# Mutations at an antibody interface with Listeria Lin1289

The target is the Lin1289 protein from Listeria: MINSNYRERAAEDLRMRIKKVTINGEELPFTSTRNGNKVTVITERSPKITQIQSLKILDENNVLILEKSSQTDVRENVTLDFKIEIEVK

The starting antibody Fv, numbered sequentially along each chain, is: VH: QVQLVESGGGVVQPGRSLRLSCAASGFISNVPRMHWVRQAPGKGLEWVAVIYVFNGATSYIESVKGRFTISRDNSKNTLYLQMNSLRVEDTAVYYCALVRMVGGGPYANWGQGTLVTVSS VL: DVVMTQSPLSLAVTLGQPASISCRSTQSLLDDNGFTYLNWFQQRPGQSPRRLIYKVSNRDSGVPDRFSGSESGTDFTLKISRVEAEDVGLYYCMQDLYPPFTFGQGTKVEIK

All structures and changes in binding described here come from computation rather than experiment.

## Light-chain loops L1 and L3

Trial 1 combines light D32F and P99F, and predicted affinity is higher. Light D32 forms a salt bridge with target R75, whereas the phenylalanine lies against target I52, L80 and F82, a hydrophobic patch suited to an aromatic ring. Light P99 only grazes target N77; its replacement packs against target P47 and T79 and makes a backbone hydrogen bond with N77. Added nonpolar contact probably outweighs the lost salt bridge, though neither mutation is tested alone. The pair becomes the baseline.

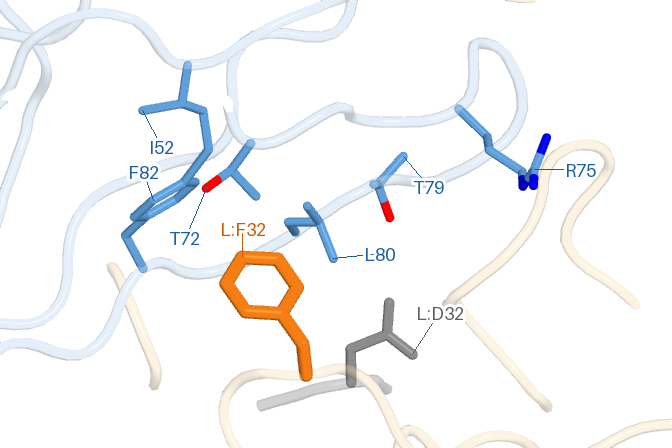
Light D32F is shown with target I52, R75, L80 and F82, with the old side chain gray, the new one orange and target residues blue. These views use one predicted model apiece and draw its polar contacts as dashes; the text counts only contacts that most of the models share.

Trial 2 introduces heavy P32S with light D31S, Y37W and D96Y. The variant is expected to be a much weaker binder and cannot be placed reliably on the target. In the baseline, light Y37 rests against target R45 and hydrogen-bonds to the backbone of target D81. Tryptophan lacks its hydroxyl and needs more room, but any of the four mutations could be responsible.

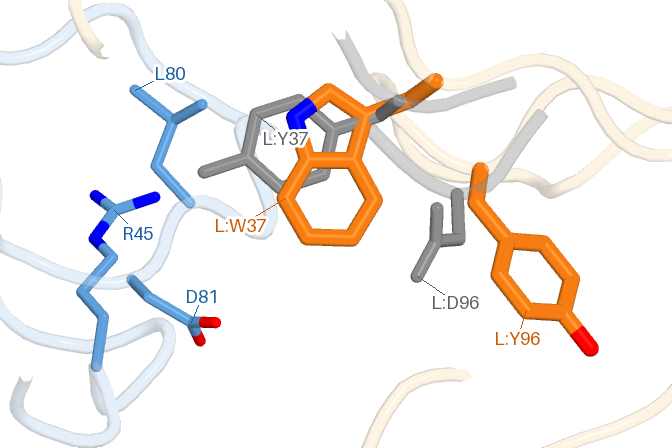
Light Y37W and D96Y are shown with target R45, L80 and D81.

## Heavy-chain loops around target P29 and E44–P47

Trial 3 makes heavy P32A, Y52W and G105T together with light D31A, and predicted affinity is much higher. Heavy Y52 packs against target R45 and P47. The larger tryptophan spans E44, S46 and P47 and hydrogen-bonds to the R45 backbone, so its broad ring and NH group appear to suit this loop. The new alanines, heavy A32 and light A31, only brush target E44 and L80 respectively, and heavy T105 has no lasting contact. Nearby, heavy F54 reaches target P47 and light F32 reaches V74, while heavy V102 loses contacts. The gain cannot be assigned to one mutation, and all four enter the baseline.

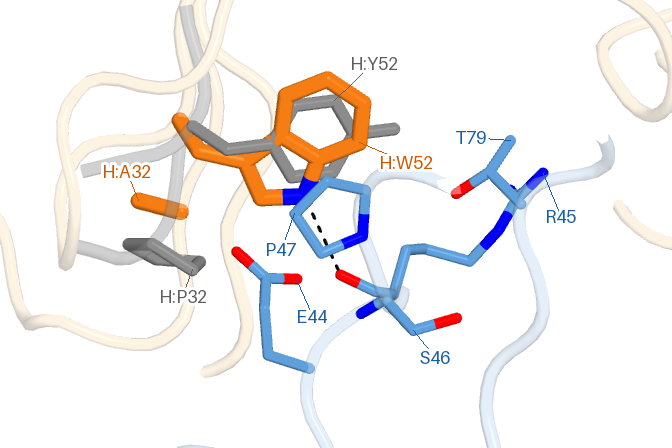
Heavy Y52W and P32A are shown with target E44, R45, S46 and P47.

Trial 4 pairs heavy F54L with N55Y, giving a much lower predicted affinity. Heavy F54 covers target L28, P29, E44 and P47, but leucine keeps only P29. Heavy Y55 takes over much of that surface and hydrogen-bonds to the backbone of target E27, yet heavy R33 and W52 both stop packing against E44. A neighboring ring apparently cannot stand in for F54, and the baseline is retained.

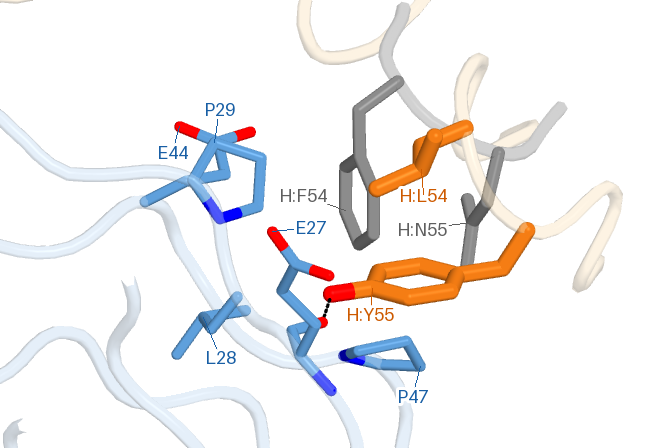
Heavy F54L and N55Y are shown with target E27, L28, P29, E44 and P47.

With heavy N30V, R33K and W52I plus light F101G, trial 5 is expected to bind far more weakly, and no dependable complex emerges. Three of these residues contact the target in the baseline. Lysine keeps the charge that heavy R33 offers target E44 but lacks its flat guanidinium group, isoleucine has no ring or side-chain donor, and glycine cannot reproduce the packing of light F101 against target T79. These losses may be cumulative.

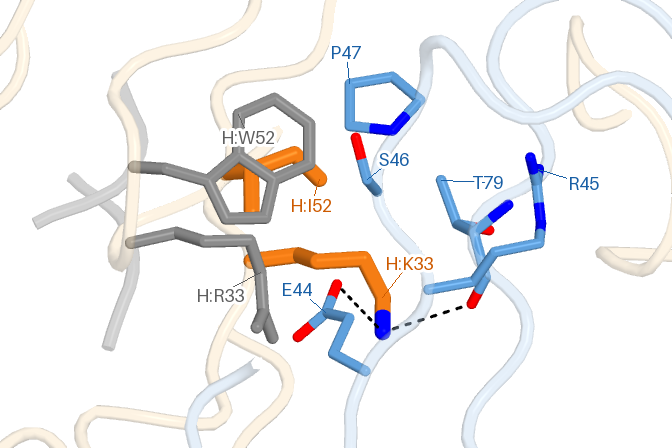
Heavy W52I and R33K are shown with target E44, R45, S46 and P47.

Trial 6 carries heavy A32P, F54T and A108L with light F32D. Predicted affinity falls steeply, and the binding orientation is uncertain. Heavy F54 and light F32, which covers target I52, T72, V74, L80 and F82, both give way to small polar side chains. This is a likelier cause than the mutation at heavy 108, which has no steady contact in the baseline.

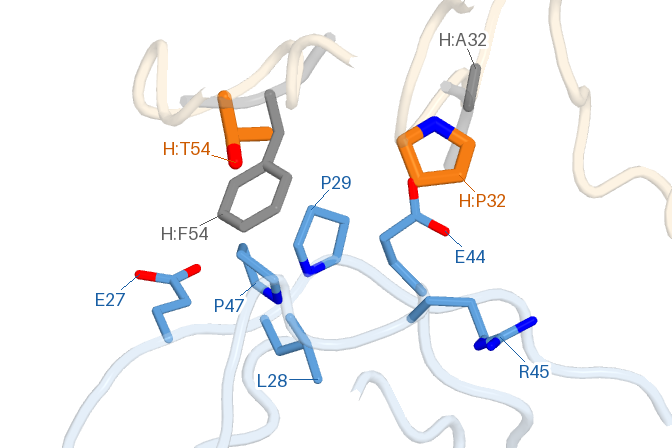
Heavy F54T and A32P, overlaid on the baseline pose, are shown with target L28, P29, E44 and P47.

Heavy F54M and light D96G make up trial 7, which is expected to be a much weaker binder and yields no trustworthy structure. Methionine is hydrophobic but lacks the flat face that heavy F54 presents to target P29 and P47. Glycine removes the salt bridge between light D96 and target R45 and may loosen L3. Either loss could matter.

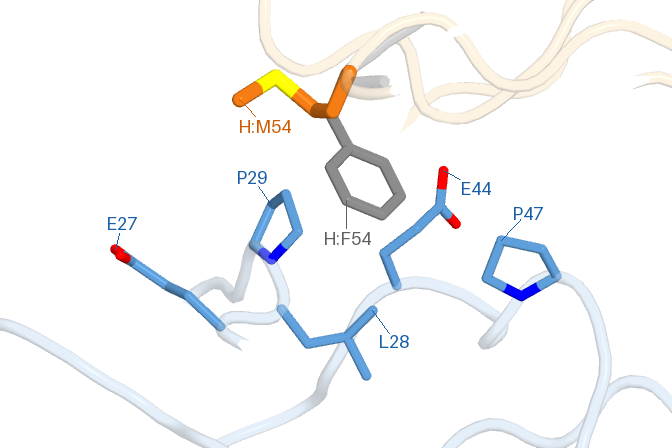
Heavy F54M, overlaid on the baseline pose, is shown with target L28, P29, E44 and P47.

## Contacts across both chains

Trial 8 brings together heavy S59R and G103P with light F32E and F99L, and predicted affinity is lower. Light E32 makes no steady contact with the patch that phenylalanine covers, and light L99 keeps target T79 but loses P47. Previously without a steady partner, heavy position 59 now packs against P47 and hydrogen-bonds to its backbone, while heavy P103 settles against target T31. These additions may soften the loss of two rings, but the baseline stands.

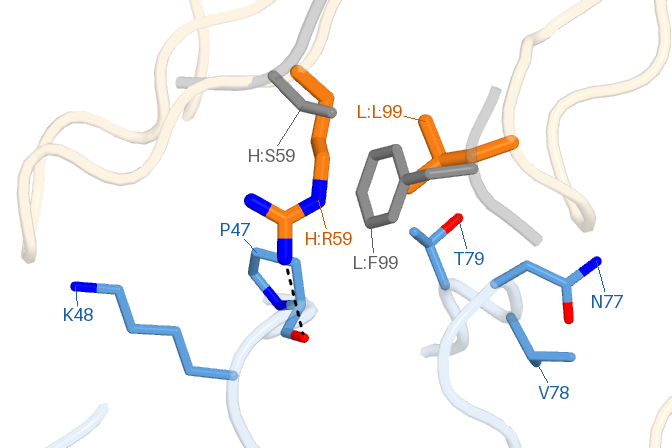
Light F99L and heavy S59R are shown with target P47, K48, N77 and T79.

In trial 9, heavy V31Y accompanies light F101T, and the variant is expected to be a far weaker binder. The tyrosine reaches target P29, where valine has no steady contact, while threonine gives up the packing of light F101 against target T79. The antibody shifts, and packing is lost between heavy R33 and target E44, heavy F54 and target P47, and light F32 and target I52. Either the added bulk or the missing ring could displace it.

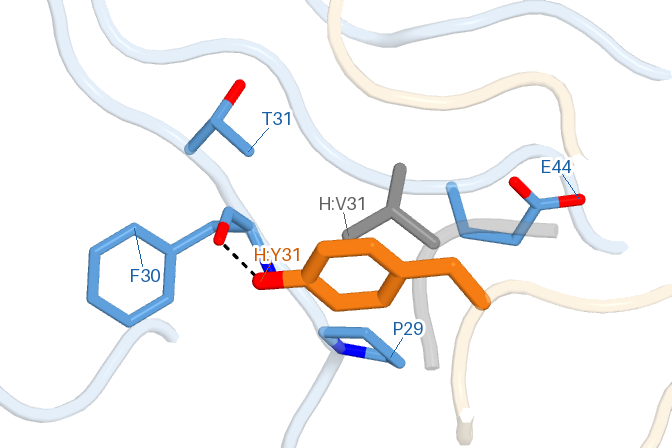
Heavy V31Y is shown with target P29, F30, T31 and E44.

Trial 10 combines heavy R33Q, F54M, A57Y and S59D; predicted affinity is much lower. Neutral heavy Q33 loses the salt bridge to target E44 and only skims R45, and heavy M54 retains just P29. Heavy Y57 moves from target P47 to K48, with which heavy D59 forms a salt bridge. Engaging K48 seems a poor exchange for the contacts around E44.

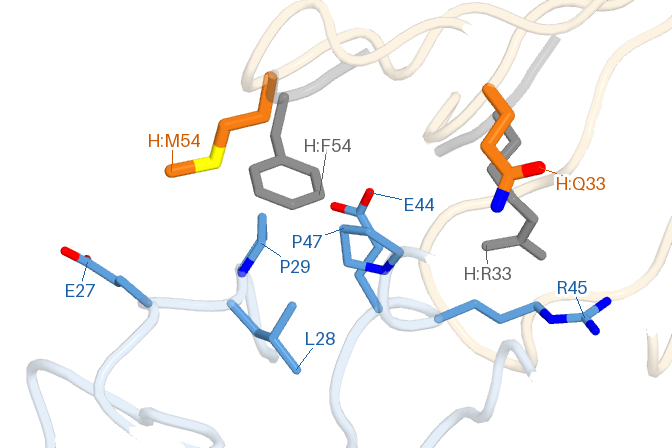
Heavy F54M and R33Q are shown with target L28, P29, E44, R45 and P47.

Trial 11, heavy A32N with light F35Y, is expected to be a weaker binder. The asparagine turns a glancing contact into hydrogen bonds with target E44 and the R45 backbone, but heavy R33 loses its salt bridge to E44, suggesting that the two neighbors compete. Light Y35 keeps target D81 but loses the contact that phenylalanine makes with K83. Neither mutation is carried forward.

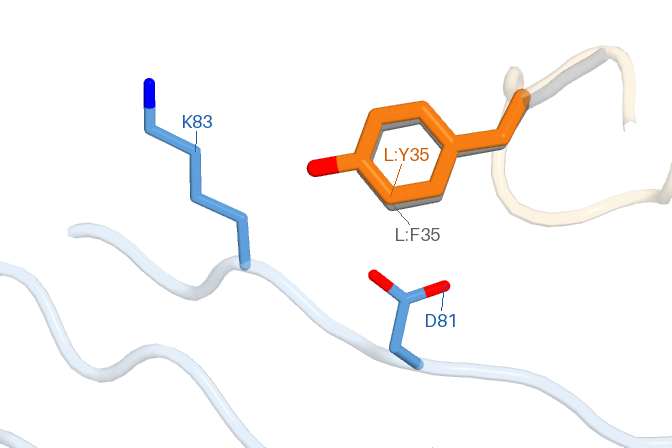
Light F35Y is shown with target D81 and K83.

Trial 12 applies heavy A32P and N55D with light F32D and P99 in place of F99. Predicted affinity is far lower, with no reliable placement of the antibody. Light F32D and F99P remove both rings introduced in trial 1, presumably giving up their packing around target L80 and T79. The two heavy positions make only light contact in the baseline, and their contribution is unresolved.

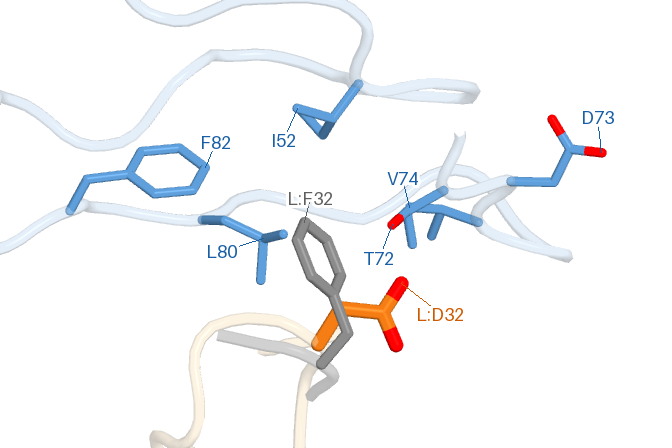
Light F32D, overlaid on the baseline pose, is shown with target I52, T72, V74, L80 and F82.

For trial 13, heavy F54L and light F99Y, predicted affinity drops sharply. Leucine holds target L28 and P47 but loses P29 and E44, and heavy R33 and W52 again cease packing against E44. Light Y99 trades target P47 for K48 and N77 while keeping T79. The resemblance to trial 4 points toward F54L, although the tyrosine may contribute.

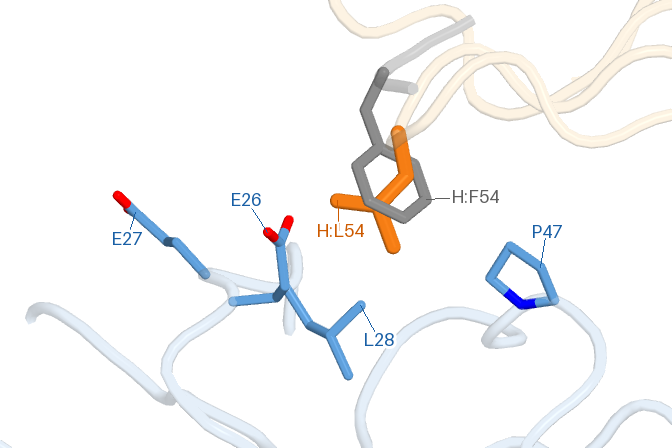
Heavy F54L is shown with target E27, L28 and P47, with the baseline antibody overlaid on the new pose.

Trial 14 joins heavy W52Y and A57D to light A31S and F32D, and the result is expected to bind much more weakly. Heavy Y52 keeps target E44 and P47 but loses S46 and the R45 backbone hydrogen bond. Light D32 leaves the hydrophobic patch, and light S31, like alanine, scarcely meets target L80. Heavy D57 gains a hydrogen bond to target S46 and a salt bridge to K48, which apparently fail to compensate.

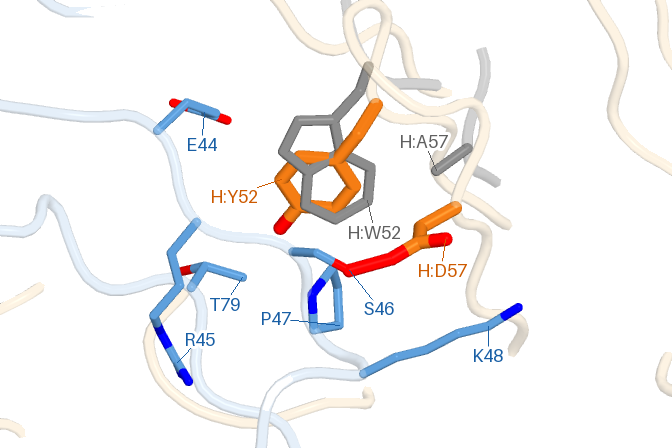
Heavy W52Y and A57D are shown with target E44, R45, S46, P47 and K48.

Trial 15 pairs heavy R33G with light F35I, and predicted affinity is much lower, leaving the complex poorly defined. Glycine cannot form the salt bridge to target E44, and branched isoleucine may fit less well than a flat ring against target D81 and K83. The two effects cannot be separated.

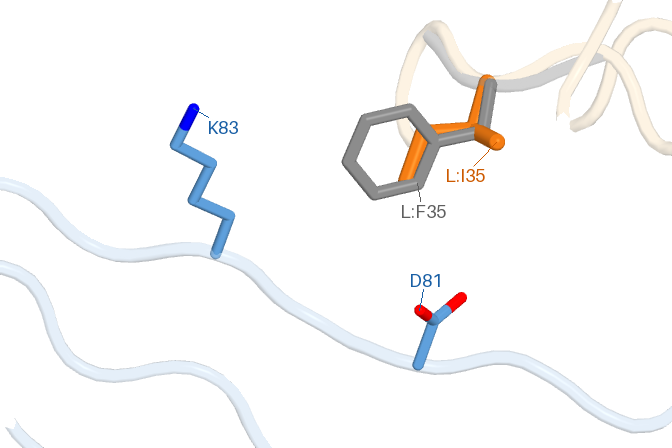
Light F35I, overlaid on the baseline pose, is shown with target D81 and K83.

## Side-chain preferences of the Lin1289 site

The best design is that of trial 3, carrying heavy P32A, Y52W and G105T and light D31A, D32F and P99F. It is expected to be a much stronger binder than the starting antibody, although its interface is modelled with only moderate confidence.

Its sequence is: VH: QVQLVESGGGVVQPGRSLRLSCAASGFISNVARMHWVRQAPGKGLEWVAVIWVFNGATSYIESVKGRFTISRDNSKNTLYLQMNSLRVEDTAVYYCALVRMVGGTPYANWGQGTLVTVSS VL: DVVMTQSPLSLAVTLGQPASISCRSTQSLLAFNGFTYLNWFQQRPGQSPRRLIYKVSNRDSGVPDRFSGSESGTDFTLKISRVEAEDVGLYYCMQDLYFPFTFGQGTKVEIK

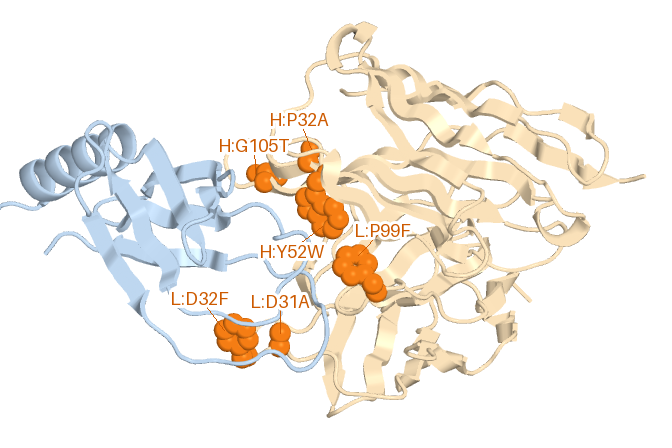
The final complex is shown with the target pale blue, the antibody pale orange and the side chains that differ from the start as orange spheres.

Because every trial changes several residues, preferences at single positions are inferred. The predictions favor aromatic coverage of the target: phenylalanine at light 32 over I52, V74, L80 and F82, tryptophan at heavy 52 along E44–P47, and phenylalanine at heavy 54 across L28, P29 and P47. Phenylalanines at light 99 and 101 flank target T79, and light F35 lies against D81 and K83. Complementary polar groups complete the interface, with heavy R33 pairing with target E44, light D96 with target R45, and light Y37 and K55 with target D81. A small residue at heavy 32 may leave R33 room to reach its partner.

The predictions disfavor acidic residues at light 32, nonaromatic replacements for heavy F54, and mutations that disturb the salt bridges to target E44 and R45. New peripheral contacts, including those with target K48, do not make up for losing the aromatic and charged contacts above in any combination tried.